Biochemist: One histidine stands out at this site, at the end of a strand just before a proline and beside a helical surface. It belongs to our target, the protein component of ribonuclease P from Leptolinea. The binder is a nanobody, numbered sequentially rather than by an antibody scheme.

Target: MKRRFRLTRSNDIKRVRRAGKSYAHPLVVLVVSTASENTHRIAIITGKSVGGAVERNLIRRRLRAICDHLLPEMKPGFEAVLIARGPSQKAEFRDLENVVSSVFQRAGLINISNG

Starting nanobody: QVQLQESGGGLVQAGDSLRLSCTTSGSTFSRLTMGWFRQAPGEEREFGASIFSSGLTFYADSVKGRFTISRDNAKNTVYLQMNSLKAEDTAVYYCAAGEKFAGDSDEGAGYWGQGTQVTVSS

This is the structural model for those sequences.
């Protein structure tokens, strides 16, 4: 994921998690706040429920790759935190991709592609 | 194209068990997320249970602990074992599938069966 699309500052991540609107699935949670026009930035968080450092790094890498695939479809004007839940470590990449796409759609941040 | 065919519905007494089956044809069953939805008369269709291609399962709170979803990839079939049936479980049960099916709602469920009636009398 290109650096300009990453939410990296601790205070920004905390603000979004605290005040944002949540869109949940058993595998992930997406927390979203509105932001200035023409920006969208995403933080990816894996907690200890996902597993050890190796498991968390793997899931983070997969979620980052999924977000990269979705970027062309995303509407600007948001900051988000994508949080992996424990069961995500048992999901296949394709299932996780569909789930992440779904929570972005529920949040109104992408449209379902027809093709 | 994916075609879905439900079977196993019927009339049972409260407390009974029933197993529904849904067979897929003409497609790549192993890539599909499969699920069961139900619609009581005058109600909106509601999510019941789902199973990812990986075998991960999800359940609506109203059926958790009583219903079990499973899949048999060799038979291209998904099952719904319904135990401890209640009158409020009376509905038409629909099998649903999709490669992009999210598995906790009807989002991404692109293929649907015709439904099978389950009636639970008290």
């Amino acid at each position: 994921m290109k650096r300009r699309f990453r939410l990296t500052r601790s205070n920004d991540i905390k603000r979004v998690r605290r005040a944002g609107k949540s869109y949940a699935h058993p595998l992930v949670v997406l927390v979203v706040s509105t932001a200035s026009e023409n920006t969208h930035r995403i933080a990816i968080i894996t907690g200890k429920s996902v597993g050890g450092a190796v498991e968390r790094n793997l899931i983070r890498r997969r979620l980052r790759a999924i977000c990269d695939h979705l970027l062309p479809e995303m509407k600007p004007g948001f900051e988000a935190v994508l949080i992996a839940r424990g069961p995500s470590q048992k999901a296949e990449f394709r299932d996780l991709e569909n789930v992440v796409s779904s929570v972005f759609q529920r949040a109104g941040l992408i449209n379902i592609s027809n093709g | 194209q994916v075609q879905l065919q439900e079977s196993g519905g019927g009339l049972v007494q409260a407390g009974d068990s029933l197993r529904l089956s849904c067979t897929t044809s003409g497609s790549t069953f192993s890539r599909l997320t499969m699920g069961w939805f139900r619609q009581a008369p005058g109600e909106e269709r509601e999510f019941g249970a789902s199973i990812f291609s990986s075998g991960l399962t999800f359940y609506a709170d109203s059926v958790k602990g009583r219903f079990t979803i499973s899949r048999d990839n060799a038979k291209n079939t998904v099952y719904l074992q319904m135990n401890s049936l209640k009158a409020e479980d009376t509905a038409v049960y629909y099998c649903a599938a999709g490669e992009k099916f999210a598995g906790d709602s009807d989002e991404g469920a692109g293929y649907w069966g015709q439904g099978t009636q389950v009636t639970v009398s008290s």

Structural biologist: That is target H25. All the complexes here, and all the effects on binding, are computed rather than measured. Each step alters the template, meaning the best design so far.

Biochemist: The first step is S53→H + F58→L, in CDR2. S53 grazes target E92 and D95, while F58 rests against target H25, P26 and L27. What is the expected affinity change?

Structural biologist: An increase, and this becomes the template. H53 hydrogen-bonds to target E92 and D95 and lies against R94, while L58 keeps target P26 and L27. Histidine's longer reach toward the acids may help, but neither change is tested alone.

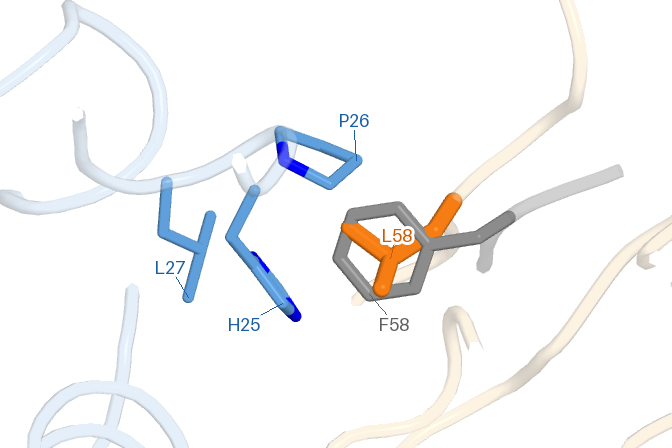
F58→L beside target H25, P26 and L27, with the old side chain gray, the new one orange and the target's residues blue. Dashes in these pictures mark polar contacts in a single prediction; the text goes by what most predictions agree on, which may be fewer bonds.

Biochemist: Next is L56→A + L58→G. L56 covers target L27, K90 and A91, and L58 meets target P26 and L27. What do you predict for complex formation?

Structural biologist: It is predicted to be strongly disfavoured. A56 loses target L27, and G58 only brushes target P26. Trimming both leucines probably leaves this nonpolar patch poorly covered.

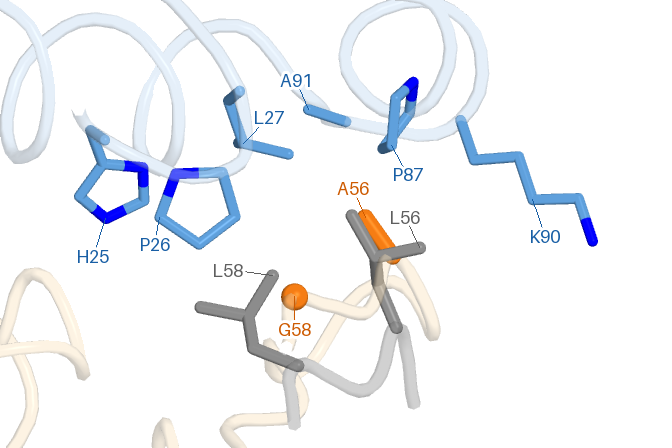
L56→A + L58→G near target P26, L27, K90 and A91.

Biochemist: S54 sits against target E92. A102, in CDR3, touches target V99 and has a backbone hydrogen bond with target H25. Is the binder improved by S54→R + A102→E?

Structural biologist: It appears not; predicted binding is far worse, and the complex cannot be placed reliably. Either larger, charged side chain might crowd a position suited to a small one.

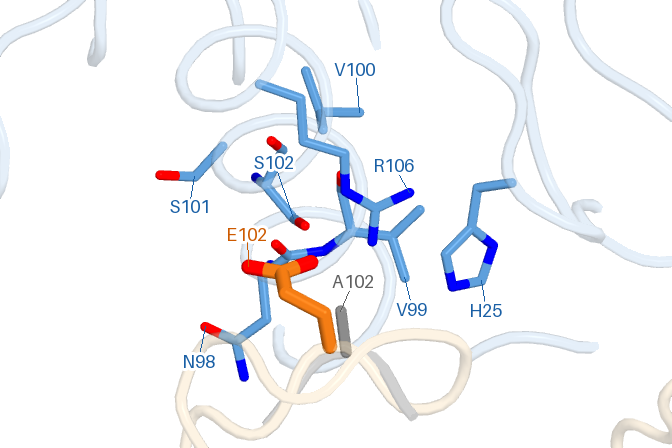
A102→E, overlaid on the template's pose, near target H25, V99 and S102.

Biochemist: Take L56→T, replacing the leucine over target L27, K90 and A91. Stronger or weaker binding?

Structural biologist: Weaker, by prediction. T56 just skims target K90, and binder F52 loses target L27. Threonine is shorter and more polar, so it probably cannot fill leucine's space.

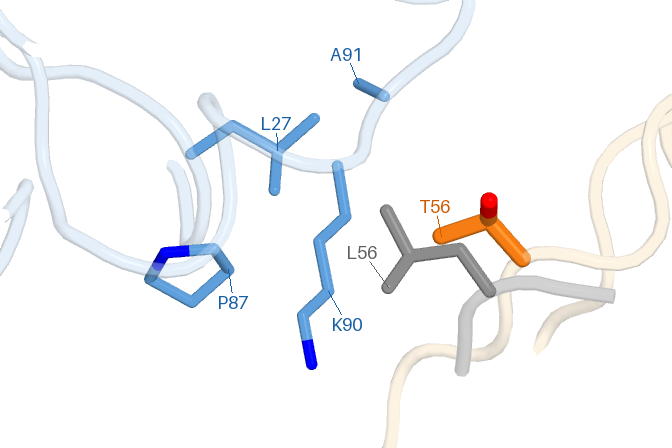
L56→T beside target L27, K90 and A91.

Biochemist: F52, in CDR2, lies against target L27, D95 and V99. Does the F52→W variant gain or lose affinity?

Structural biologist: It loses a great deal in the model. W52 keeps target D95 and V99 but trades L27 for H25, while binder L56 loses target K90 and binder A102 loses target V99. The larger ring seems to unsettle its neighbours.

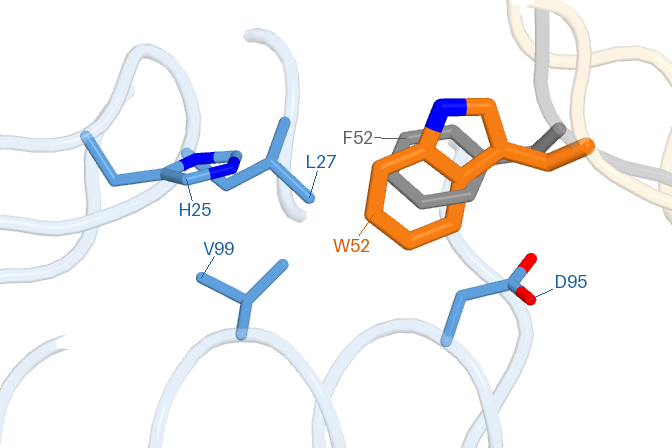
F52→W among target H25, L27, D95 and V99.

Biochemist: Suppose the template acquires F52→R + S105→D, replacing that phenylalanine and a CDR3 serine hydrogen-bonded to target R106. Which way does binding move?

Structural biologist: Sharply downward, most likely, with no trustworthy arrangement of the pair. The charges look complementary to target D95 and R106, but arginine may be a poor partner for target L27 and V99. The aspartate could also be responsible.

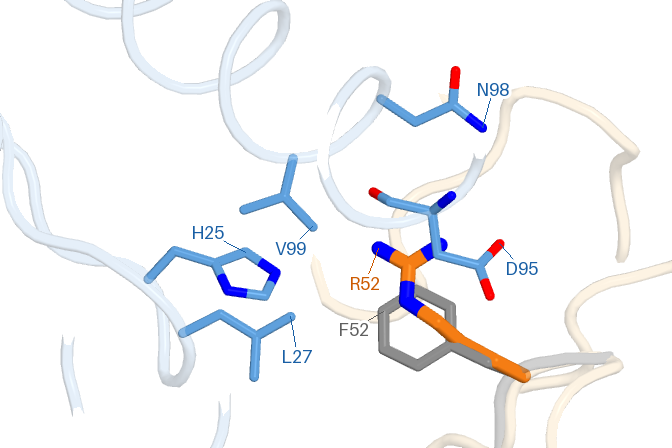
F52→R, overlaid on the template's pose, near target L27, D95 and V99.

Biochemist: D104 contacts target H25 and P26 and forms a salt bridge with target R106. What affinity change is expected from D104→F?

Structural biologist: An increase, and F104 enters the template. It lies against target H25 and P26, and the salt bridge is gone. Some CDR2 contacts lapse too, including those of F52 and L56 with target L27. An aromatic face against histidine and proline rings apparently outweighs these losses.

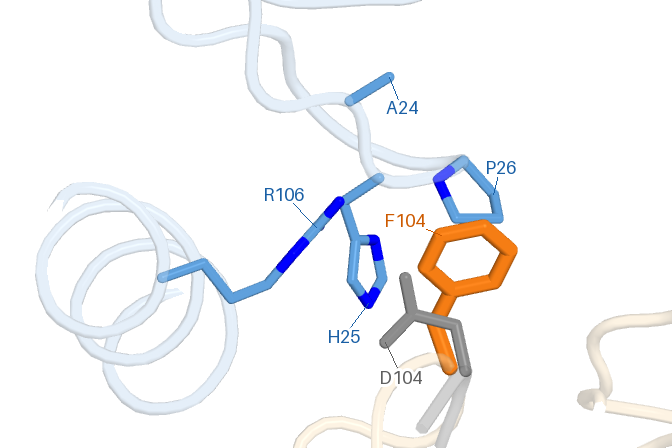
D104→F beside target A24, H25, P26 and R106.

Biochemist: L58 now rests on target P26, and binder G98 has no lasting target contact. What does L58→F + G98→S do to complex formation?

Structural biologist: It is predicted to be heavily disfavoured, and the binding mode is uncertain. The starting design accommodates F58, so I suspect the serine alters CDR3's shape, though the pair cannot be separated.

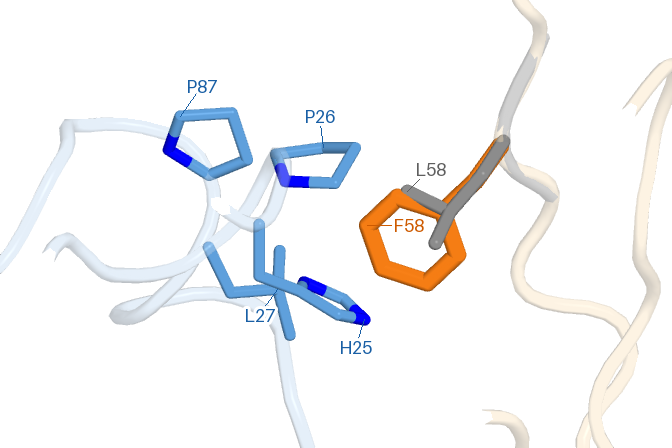
L58→F, overlaid on the template's pose, near target H25, P26 and L27.

Biochemist: At those same positions, does L58→R + G98→L improve the binder?

Structural biologist: It appears not; binding is modelled as far worse, again without a dependable structure. Both steps remove G98, which fits a need for glycine's backbone freedom, but arginine beside target P26 could contribute.

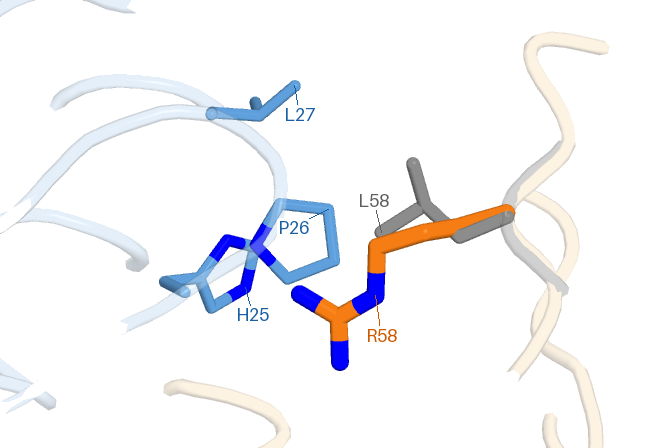
L58→R, overlaid on the template's pose, near target H25, P26 and L27.

Biochemist: Binder K100 and F101 lightly touch target N98, and K100 also brushes target S113 and G115. With K100→S + F101→S, is binding stronger or weaker?

Structural biologist: Much weaker, according to the prediction, which settles on no convincing complex. Such light contacts do not explain that. These side chains may support CDR3 itself.

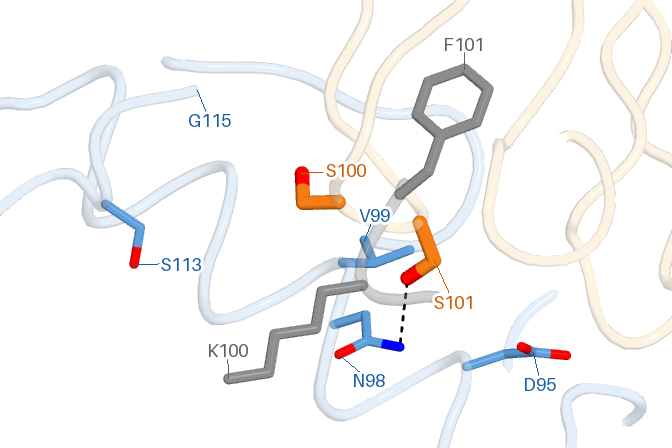
K100→S + F101→S near target N98, S113 and G115.

Biochemist: Consider G103→D + F104→N. G103 grazes target H25, and F104 covers target H25 and P26. Is affinity gained or lost?

Structural biologist: A large loss is predicted, with the nanobody's placement in doubt. Asparagine removes the aromatic face that helps at binder position 104, and aspartate may additionally restrict the loop.

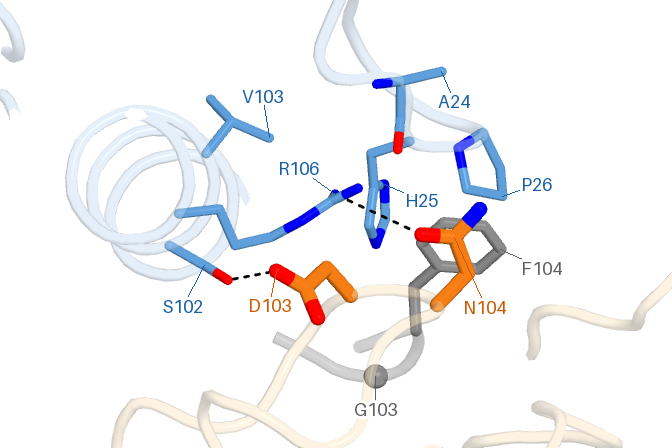
G103→D + F104→N near target H25, P26 and R106.

Biochemist: R31, in CDR1, has a backbone hydrogen bond with target R94, and binder E99 has such bonds with target R94 and N98. Where would R31→Q + E99→T move binding?

Structural biologist: Probably nowhere; the prediction stays about flat, so the template stands. Q31 and T99 keep the same bonds, which plausibly depend little on these side chains.

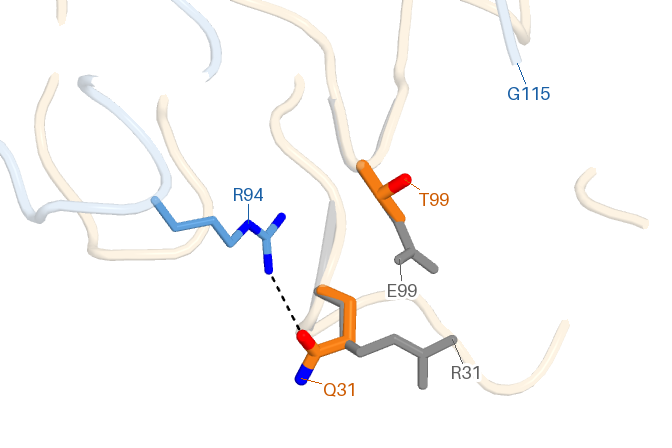
R31→Q + E99→T near target R94 and G115.

Biochemist: Binder S105 lies against target R106, and binder E107 against target S102, Q105 and R106. What is the expected affinity change for S105→T + E107→V?

Structural biologist: An increase, and both are carried forward. T105 and V107 keep the same partners, binder G103 gains a backbone hydrogen bond with target H25, and binder F52 regains target L27. Compact, branched side chains may fit the helix better or steady the loop, but the credit belongs to the pair.

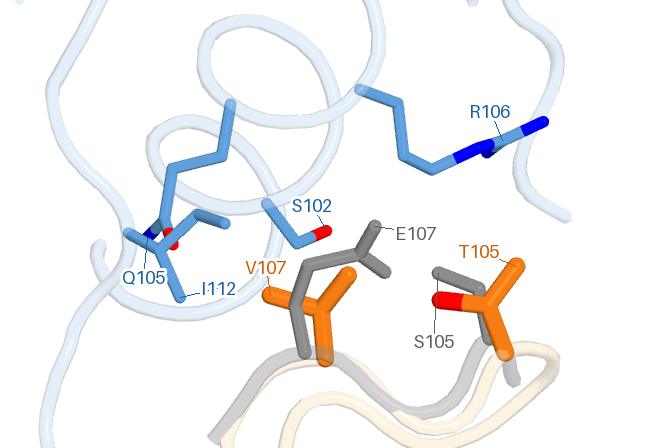
S105→T + E107→V against target S102, Q105 and R106.

Biochemist: Now G103→D + G110→E. G103 has that bond with target H25, and G110 just reaches target G115. How is complex formation affected?

Structural biologist: It is predicted to be strongly disfavoured. D103 hydrogen-bonds to target S102 and forms a salt bridge with target R106, but gives up the H25 bond. E110 finds no steady partner, and CDR2 contacts shift. The new ion pair seemingly cannot repay the disturbance from replacing these glycines.

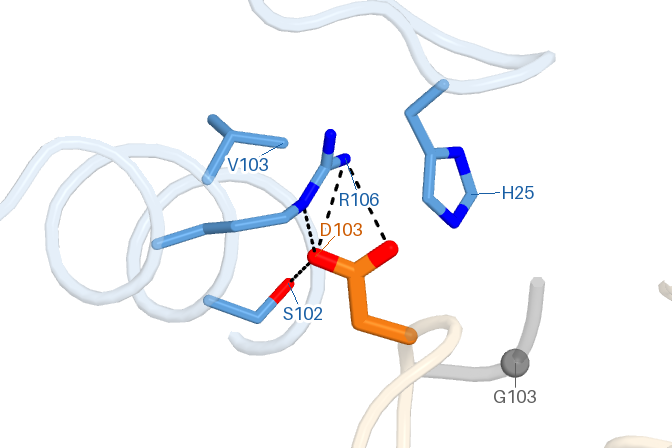
G103→D near target H25, S102 and R106.

Biochemist: Binder G108 makes no consistent contact with the target. Is G108→R an improvement?

Structural biologist: It appears not; predicted binding falls steeply, and no credible docking emerges. Contacts offer no explanation. CDR3 may need glycine's flexibility here or lack room for arginine.

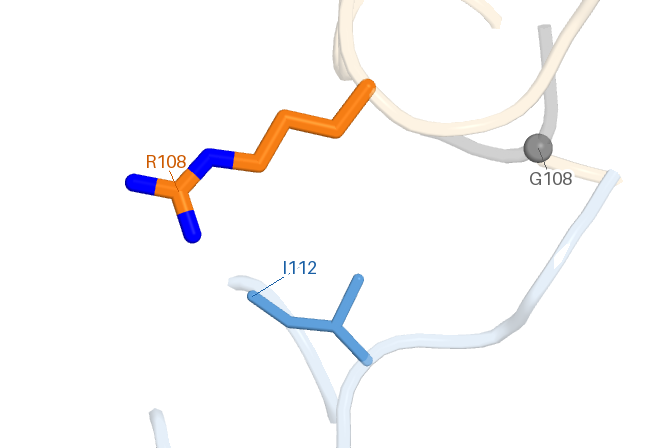
G108→R, overlaid on the template's pose, near target I112.

Biochemist: F101 skims target N98, and T105 leans on target R106. Does F101→I + T105→P make binding stronger or weaker?

Structural biologist: Far weaker in the model, with an unresolved binding mode. Proline could distort the backbone, or the loop could need F101, which is also replaced in the unfavourable double-serine variant.

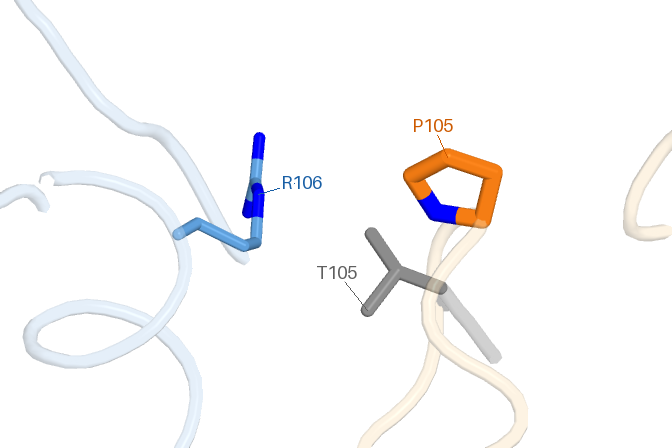
T105→P beside target R106.

Biochemist: In this template, L56 contacts target K90 and A91. Does L56→F gain or lose affinity?

Structural biologist: It is predicted to lose a lot, and the complex is no longer confidently defined. Taken with threonine, this suggests the position needs a particular size and shape, with leucine long enough and a rigid ring too bulky.

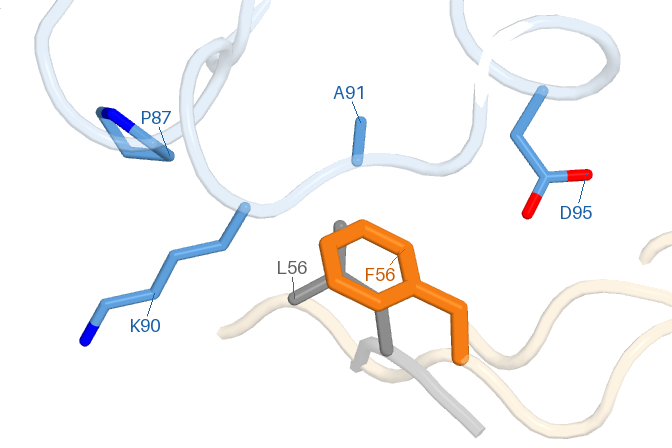
L56→F near target P87, K90, A91 and D95.

Biochemist: Imagine L58→F + V107→E, both starting residues. L58 touches target P26, and V107 touches target S102, Q105 and R106. Which direction does binding go?

Structural biologist: Downward, most likely. F58 reaches target H25, P26 and L27, and E107 keeps valine's partners. However, binder F52 loses target V99, and binder G103 loses its bond with target H25. The wider contact at F58 may come at the expense of fit elsewhere, though either change could be the cause.

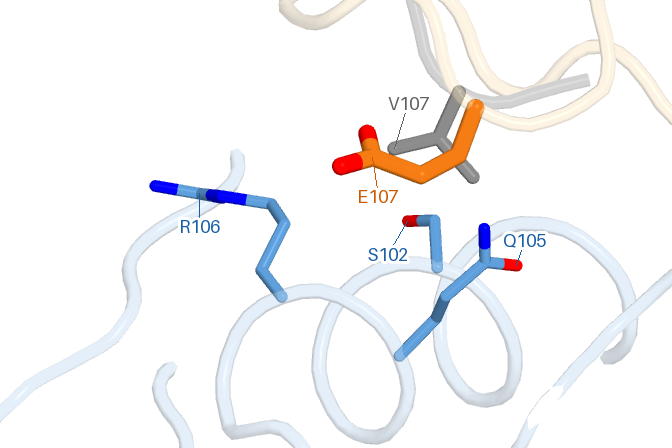
V107→E against target S102, Q105 and R106.

Biochemist: What affinity change is expected for F52→Y + V107→P? F52 contacts target L27, D95 and V99, and V107 sits on target S102, Q105 and R106.

Structural biologist: A large decrease. Y52 retains only target D95, P107 retains only target R106, and the bond from binder G103 to target H25 disappears. The hydroxyl may suit the nonpolar surroundings poorly, and proline may bend the loop away from the helix.

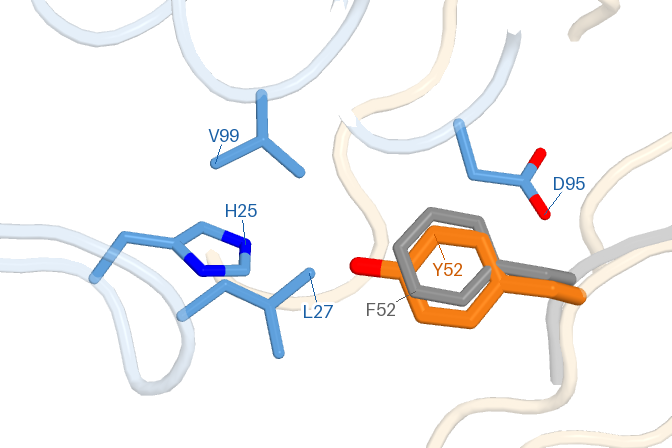
F52→Y among target H25, L27, D95 and V99.

Biochemist: Which design comes out best overall?

Structural biologist: The one carrying S53→H + F58→L + D104→F + S105→T + E107→V. Its modelled interface is confident, and its predicted binding is far better than the start's.

Final nanobody: QVQLQESGGGLVQAGDSLRLSCTTSGSTFSRLTMGWFRQAPGEEREFGASIFHSGLTLYADSVKGRFTISRDNAKNTVYLQMNSLKAEDTAVYYCAAGEKFAGFTDVGAGYWGQGTQVTVSS

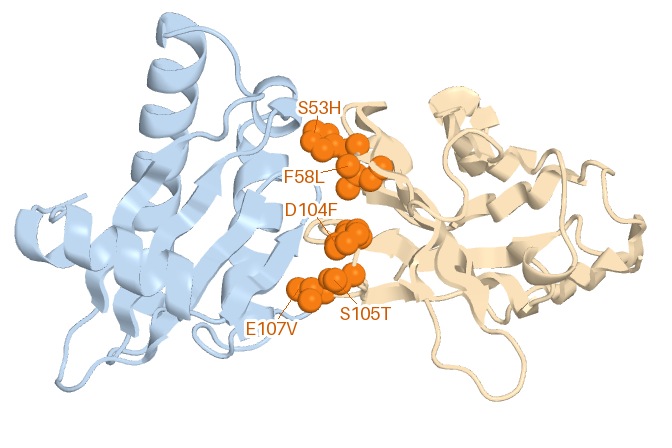
The whole final complex, with the target pale blue, the binder pale orange and the side chains that differ from the start as orange spheres.

Biochemist: So what does this target want from a binder?

Structural biologist: The predictions favour closely fitted nonpolar side chains, supported by hydrogen bonds. In CDR2, that means F52 against target L27, D95 and V99, L56 against target K90 and A91, and L58 on target P26. Polar H53 and S54 supply hydrogen bonds to target D95.

In CDR3, they favour aromatic F104 over target A24, H25 and P26, with small A102 and G103 making backbone hydrogen bonds to target H25. Compact, uncharged T105 and V107 are preferred, as a pair, along the helix bearing target R106. Binder positions 31 and 99 bond to target R94 through the backbone and tolerate at least the glutamine and threonine pair.

The predictions argue against enlarging F52, shrinking or enlarging L56, and replacing G108. From paired changes, they also suggest keeping the other CDR3 glycines and F101, and avoiding prolines at binder positions 105 and 107. Nor do they reward adding acids just to match target R106: the best design has no salt bridge to it.